Designing a nanobody against a MarR family regulator

The target is a MarR family DNA-binding transcriptional regulator from Paenibacillus. The site spans two of its loops, Glu48 to Leu52 and His85 to Gly87, along with nearby strand residues including Arg81, Ile93 and Ser95. No binder here has been made or tested, and all structures and binding effects are computed.

The target sequence is: MQGDRGEGHPLGRLILELRRLERNPRHYGGIGPLTPTEIHTIDAIGREEGILMSELAARLGITKGAASQMIGRLEAKALVRRTPHPGDSRSVIVSLEEQGKVAHKAHEELHRSFYNHLRSELGAEGIRTFEEGVEKFIAFLRK

The starting nanobody is: QVQLVESGGGLVQPGRSLRLSCAASGYTLSRAFVAWYRQAPGKQRELVASIANDDSAYYADSVKGRFTISRDNGKNTVYLQMNSLKPEDTAVYYCNVITRDYWGQGTQVTVSS

Modelled complex:
């Protein structure tokens, strides 16, 4: 495990860096600025076809109303589109616009680059150990 | 370059069956939201059936129990099986990728005694 030996608080530093990223919206493939929440929502929608608003809300762990408000903001940026479900007027399909697909692809490439870098540093077993640690930490936080 | 091509239309007698096909090129129909619409002369285009990303299906009341929408991902094709056809089913039938507003050119179905 690569880390700050006994002098740092690695989880504390991680939390601070994540907060910094949240306050510093970035560009993805020339698209932006987008907050971490916005790009995560774009990723949850995916690039290929679309997702029901109710399914999106479930994936994000938020209410359907909160999902609708967030999608409204992304729609104003021309990154996503809402399409009424033709057979059920209470259902809405959310899909990526072309610029949303560009942002999504760029973010996937960033994640791939990050993991390639980590694999070169830690090896495949190190990646597995890292992911296991993250999962255990998430579980602890949910208690 | 996305192209949707409908086929399988024709002239049939009432009570007979037809299967329409919508084949896509340049776009993958698996998990896509796809609809069949129809338009009779002088009438508005109307929804006939749709299939969602999880293969759940919706049908207009006028065709429930007679029509079935389905998907074959191996052939990148969506079908509309039309049984017990009636003269009022006469129309041009169109395939539509709902989220992209892609449309085919349509296939004519004529039900006449």
């Amino acid at each position: 495990m690569q880390g700050d030996r006994g002098e740092g608080h690695p989880l504390g530093r991680l939390i601070l860096e994540l907060r910094r990223l949240e306050r510093n919206p970035r560009h993805y493939g020339g698209i932006g600025p987008l907050t971490p929440t916005e790009i995560h929502t774009i990723d949850a929608i995916g690039r290929e076809e679309g997702i029901l608003m109710s399914e999106l809300a479930a994936r994000l762990g938020i209410t359907k109303g909160a999902a609708s408000q967030m999608i409204g903001r992304l729609e104003a940026k021309a990154l996503v589109r809402r399409t009424p479900h033709p057979g059920d007027s209470r259902s809405v399909i959310v899909s990526l616009e072309e610029q949303g697909k560009v942002a999504h692809k760029a973010h996937e490439e960033l994640h791939r680059s990050f993991y390639n870098h980590l694999r070169s540093e830690l090896g495949a077993e190190g990646i597995r150990t890292f992911e296991e640690g993250v999962e255990k930490f998430i579980a602890f936080l949910r208690k | 370059q996305v192209q949707l091509v409908e086929s399988g239309g024709g002239l049939v007698q009432p009570g007979r069956s037809l299967r329409l096909s919508c084949a896509a090129s340049g776009y993958t129909l698996s998990r896509a939201f796809v609809a069949w619409y129809r338009q009779a002369p002088g009438k508005q285009r109307e929804l006939v059936a749709s299939i969602a990303n999880d293969d759940s299906a919706y049908y207009a009341d006028s065709v429930k129990g007679r029509f079935t929408i389905s998907r074959d991902n191996g052939k990148n094709t969506v079908y509309l099986q039309m049984n017990s056809l009636k003269p009022e089913d006469t129309a041009v039938y169109y395939c539509n990728v709902i989220t992209r507003d892609y449309w085919g050119q349509g296939t004519q179905v004529t039900v006449s005694s």

Numbering runs sequentially along each chain, with no antibody scheme. Every replacement is in the nanobody, and each variant is built on and compared with the best design so far.

We begin with tyrosine in place of Phe33 and arginine in place of Asn53. Phe33, in CDR1, rests on the target's Gly50, Leu52 and Ile93, while Asn53, in CDR2, grazes Gly50 and Glu55. The prediction flags a large affinity loss. The variant has no reliable placement on the target, so there are no new contacts to read.

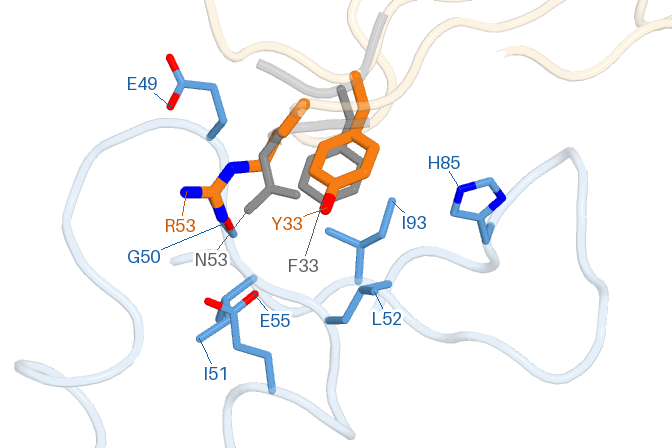
Tyr33 and Arg53 near the target's Gly50, Leu52, Glu55 and Ile93, with old side chains gray, new ones orange and target residues blue. Dashes in these pictures mark polar contacts in a single prediction; some don't hold up in repeat predictions, and the text doesn't count them.

Next is tyrosine in place of Phe33 alone, adding a hydroxyl to the ring that meets the target's Leu52 and Ile93. Predicted binding worsens sharply, again without a trustworthy pose. This replacement is enough to do the damage, perhaps because the greasy patch has no room or partner for a hydroxyl.

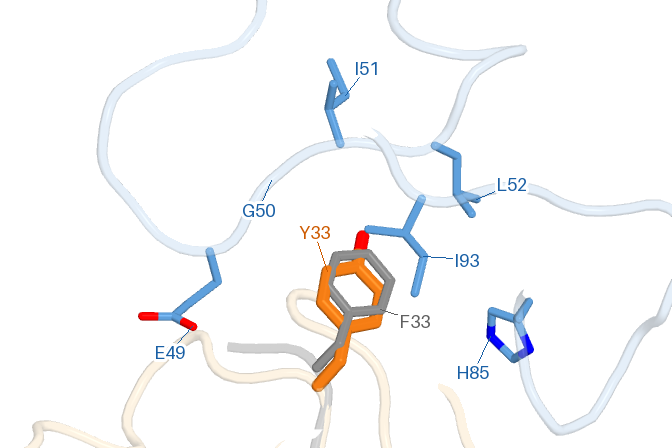
Tyrosine in place of Phe33, near the target's Gly50, Leu52 and Ile93.

Now isoleucine replaces Asn53, with its light touch on the target's Gly50 and Glu55, and leucine replaces Thr99. That CDR3 threonine hydrogen-bonds to the target's Glu49 and Arg81 and lies against Ile93 and Ser95. Of the two designs, the best so far is the better predicted binder by a wide margin. The variant finds no convincing pose. Leucine may be too long here, though it is not tested alone.

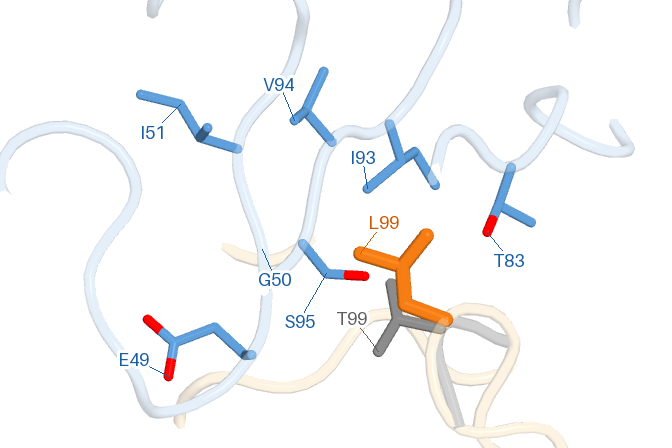
Leucine in place of Thr99, laid onto the earlier pose near the target's Glu49, Ile93 and Ser95.

Another variant has phenylalanine in place of Tyr27, which brushes the target's Glu49, and valine in place of Ile98, which sits on Pro86. For this pair, predicted binding is higher, and both carry forward. Phe27 now leans on Glu49, and Val98 keeps the proline contact. Either could account for the gain.

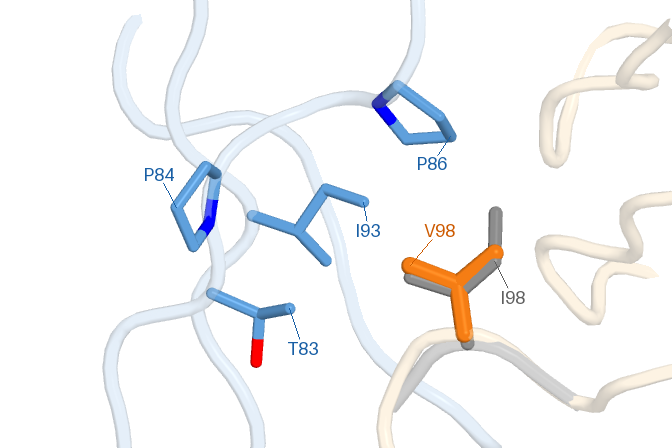
Valine in place of Ile98, near the target's Pro84 and Pro86.

Isoleucine then returns in place of Val98, against the target's Pro86. The model flags a possible affinity loss, so valine stays. Isoleucine still touches Pro86, so the contacts don't explain the difference, but this single change shows that valine is favored.

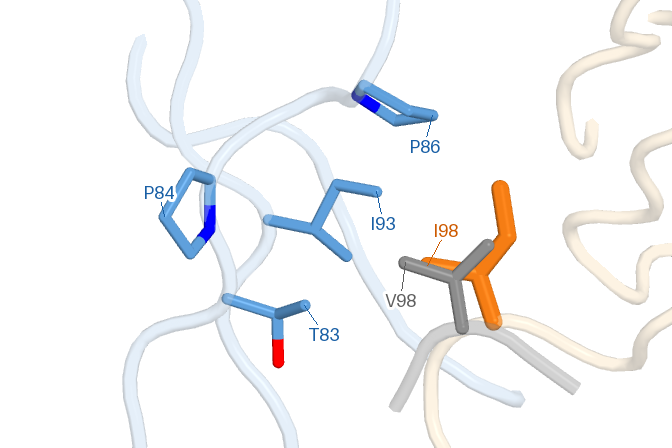
Isoleucine in place of Val98, near the target's Pro86 and Ile93.

Next come lysine in place of Ser56, which has no lasting target contact, and valine in place of Thr99, the hydrogen-bonding partner of the target's Glu49 and Arg81. Predicted binding improves, and both are kept. Lys56 makes no lasting contact either. Val99 gives up the hydrogen bonds but stays on the target's Ile93, and the nanobody's Arg31 loses both a salt bridge to Glu48 and an unfavorable closeness to Arg59. Valine, shaped like threonine but nonpolar, may suit Ile93 better, although lysine could contribute.

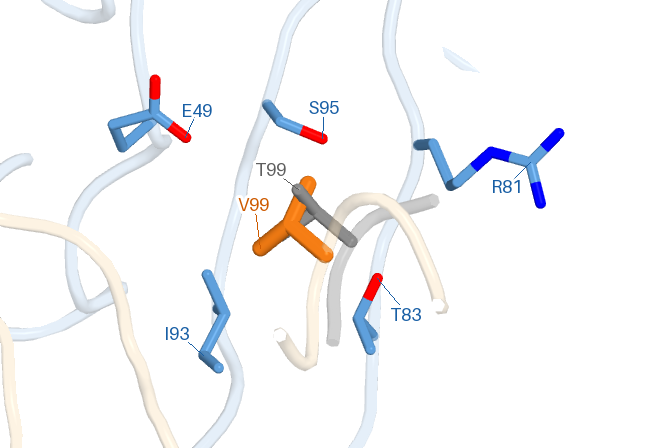
Valine in place of Thr99, near the target's Glu49, Arg81 and Ile93.

In CDR1, valine replaces Phe33, now nestled among the target's Ile51, Leu52, His85 and Ile93, and glutamate replaces Ala35, which touches Pro86. The best design so far is predicted to be much the better binder. No dependable pose emerges. Shrinking the ring and pushing a charge against proline are both plausible causes.

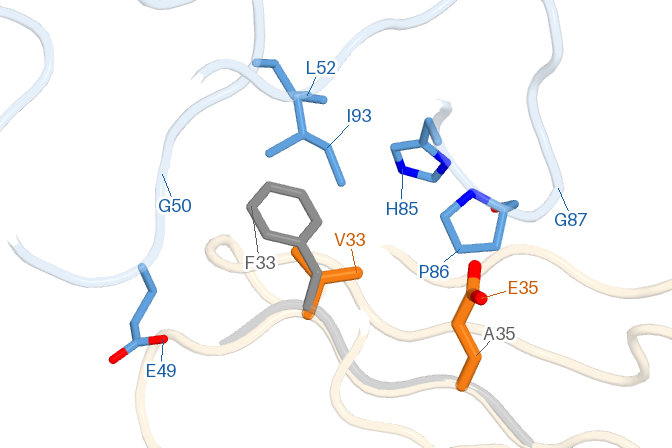
Val33 and Glu35, laid onto the earlier pose near the target's Leu52, His85, Pro86 and Ile93.

Serine goes in place of Thr28, which skims the target's Glu49, and asparagine in place of Arg100, which forms a salt bridge with it. For this variant, computed binding is lower. Ser28 still skims Glu49, but Asn100 holds no steady contact, and the nanobody's Val99 shifts from the target's Ile93 to Glu49. The missing charge pair is the likeliest cause.

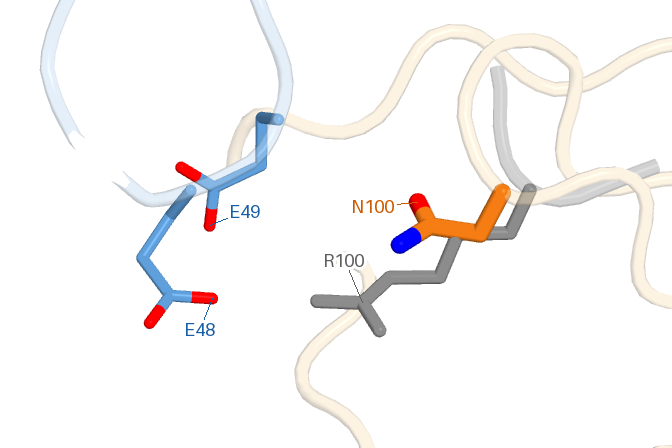
Asparagine in place of Arg100, near the target's Glu48 and Glu49.

In CDR2, serine replaces Asn53, lightly touching the target's Gly50 and Ile51, and isoleucine replaces Tyr58, which covers His85, Gly87 and Asp88. The prediction flags weaker affinity. Ser53 remains marginal, Ile58 misses Asp88, and the nanobody's Ser50 stops packing against the target's Pro86. A broad ring may cover this loop better.

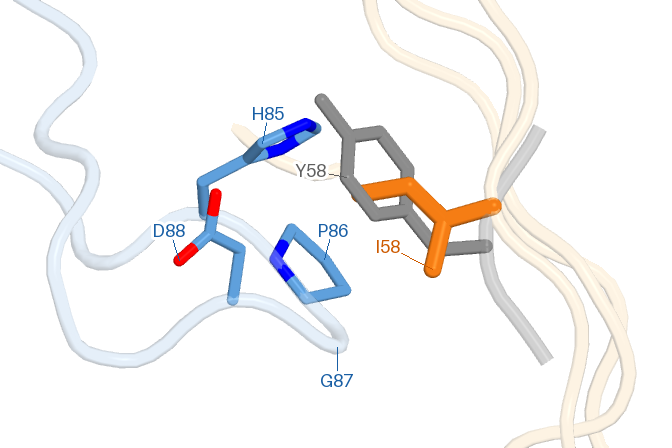
Isoleucine in place of Tyr58, near the target's His85, Gly87 and Asp88.

Then we have tyrosine in place of Arg31, at the fringe of the target's Glu49, and glycine in place of Ala35, against Pro86. Modelled binding worsens. Tyr31 stays peripheral, Gly35 loses the proline, and the nanobody's Phe27, Phe33 and Val99 shed contacts. Losing alanine's methyl or a positive charge near the acidic loop could be responsible.

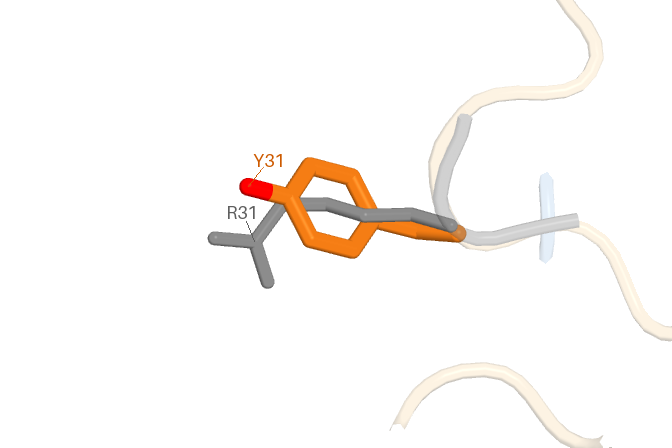
Tyrosine in place of Arg31, with no target residue close enough to be drawn.

Lysine now replaces Phe27, which leans on the target's Glu49, and leucine replaces Phe33, on the patch around Leu52 and Ile93. The best design so far is expected to bind far better. The variant cannot be placed with confidence, and the loss of either ring may contribute.

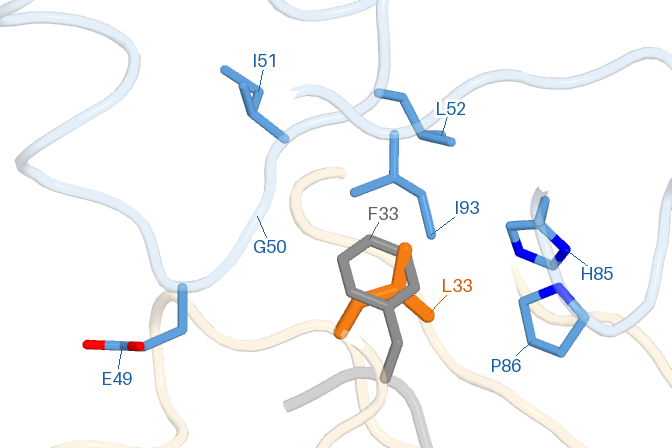
Leucine in place of Phe33, near the target's Ile51, Leu52, His85 and Ile93.

Glutamine takes the place of Thr28, just touching the target's Glu49, and isoleucine that of Asn53, just touching Gly50 and Ile51. For this pair, predicted binding is about steady, and neither is kept. Gln28 has no lasting contact, while Ile53 packs against the target's Glu48 and Ile51. The nanobody's Arg31 and Phe33 gain backbone hydrogen bonds to Glu49, but its Ser50 lets go of Pro86. Gains on one loop seem to offset losses on the other.

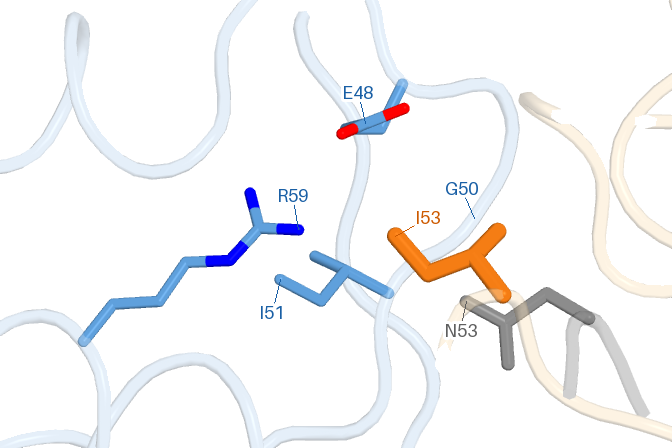
Isoleucine in place of Asn53, near the target's Glu48, Gly50 and Ile51.

Isoleucine in place of Asn53, beside the target's Gly50 and Ile51, is also paired with valine in place of Phe27, on Glu49. The model flags little change in affinity, and the design stays as it is. Val27 only grazes Glu49, and Ile53 accompanies much the same trade between loops. Its tolerance in both variants hints that Leu99 caused the earlier collapse, though the background has since changed.

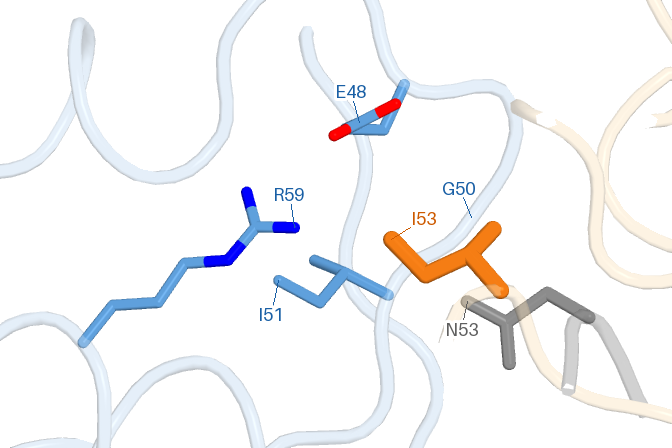
Isoleucine in place of Asn53, with the target's Glu48, Ile51 and Arg59.

Next, glutamine replaces Asn53, at the edge of the target's Gly50 and Ile51, and threonine replaces Val98, on Pro86. Predicted binding worsens. Gln53 settles against Ile51 and Thr98 still meets Pro86, so the contacts offer no clear explanation. A hydroxyl against proline's nonpolar ring may be the cost.

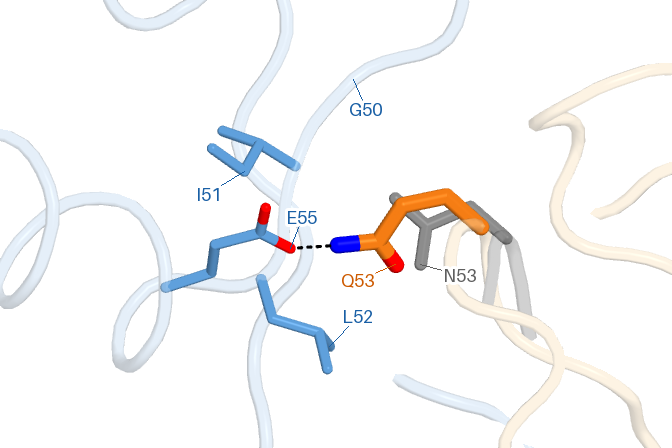
Glutamine in place of Asn53, near the target's Gly50, Ile51 and Glu55.

Leucine goes in place of Phe33, among the target's Ile51, Leu52, His85 and Ile93, and asparagine in place of Tyr58, over His85, Gly87 and Asp88. Of the two designs, the best so far is the stronger predicted binder. Leu33 retains only Ile93 and Asn58 only His85. New backbone-directed hydrogen bonds from the nanobody's Arg31 apparently cannot make up for the lost coverage.

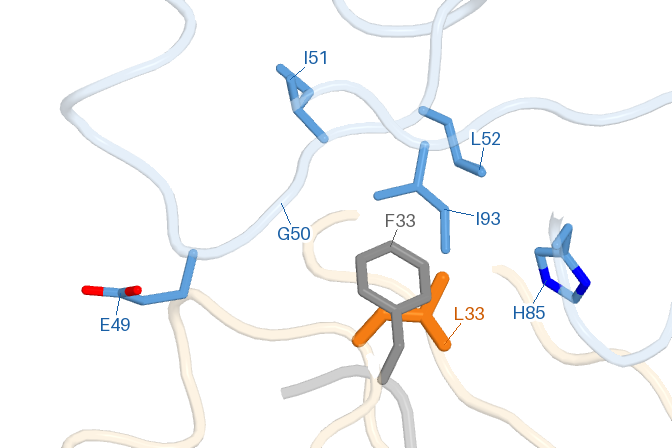
Leucine in place of Phe33, with the target's Leu52, His85 and Ile93.

Now valine replaces Ser50, a CDR2 residue that touches the target's Pro86 and hydrogen-bonds to its backbone. For this replacement, predicted binding is higher, and it carries forward. Val50 lies against both His85 and Pro86, and the nanobody's Arg31 regains its salt bridge to the target's Glu48. Nonpolar contact with these rings seems worth more than the hydrogen bond.

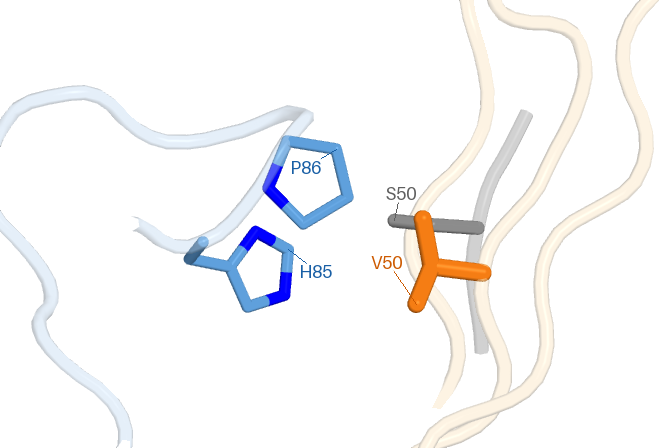
Valine in place of Ser50, near the target's His85 and Pro86.

Histidine is tried in place of Phe33, the ring contacting the target's Ile51, Leu52, His85 and Ile93. The prediction flags a large affinity loss. His33 hydrogen-bonds to the backbone of the target's Gly50 but keeps only Ile93 of the old partners, and the nanobody's Asp54 comes close to the like-charged Glu55 on the target. A smaller, polar ring probably fills this patch poorly.

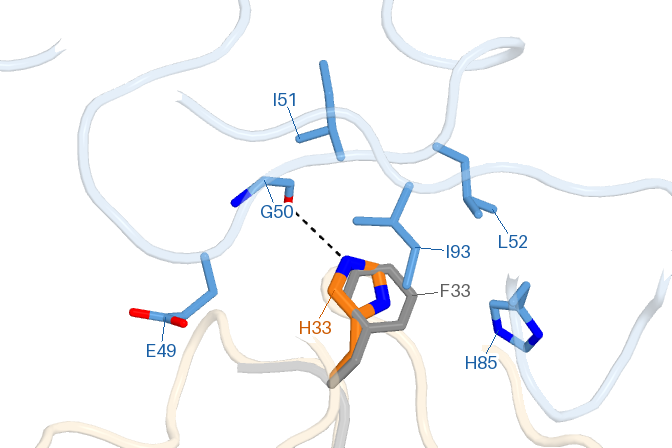
Histidine in place of Phe33, near the target's Gly50, Leu52 and Ile93.

The best design overall carries Phe27, Val50, Lys56, Val98 and Val99. It is predicted to bind far better than the starting nanobody, with moderate confidence in the modelled interface.

Its sequence is: QVQLVESGGGLVQPGRSLRLSCAASGFTLSRAFVAWYRQAPGKQRELVAVIANDDKAYYADSVKGRFTISRDNGKNTVYLQMNSLKPEDTAVYYCNVVVRDYWGQGTQVTVSS

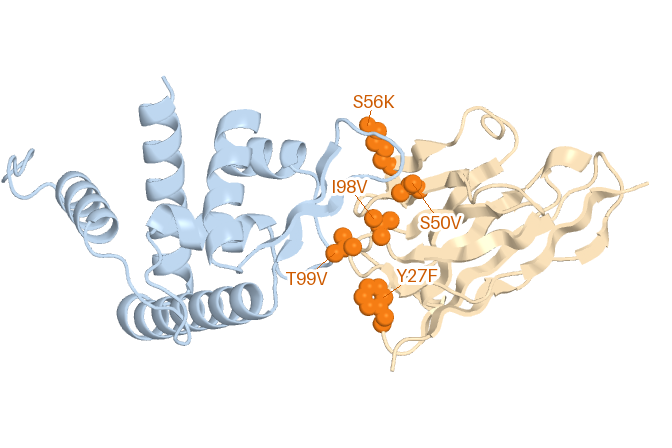
The final complex, with the target pale blue, the nanobody pale orange and side chains that differ from the start as orange spheres.

For this target, the predictions favor phenylalanine at nanobody position 33, against the target's Ile51, Leu52, His85 and Ile93. Every variant that changes it fares worse, and tyrosine or histidine alone is very costly. Around the target's Pro86 they favor nonpolar side chains, notably valine at nanobody positions 50 and 98, alongside Leu47 and Ala35, with Tyr58 covering the target's His85. Valine at 99 appears to suit the target's Ile93.

On less direct evidence, they favor keeping the nanobody's Arg31 and Arg100 opposite the target's Glu48 and Glu49, while positions 27 and 53 look more forgiving. They argue against shrinking the rings at 33 and 58, adding bulk at 98 or 99, and putting polar or charged side chains against the target's nonpolar surfaces, even where that offers a hydrogen bond.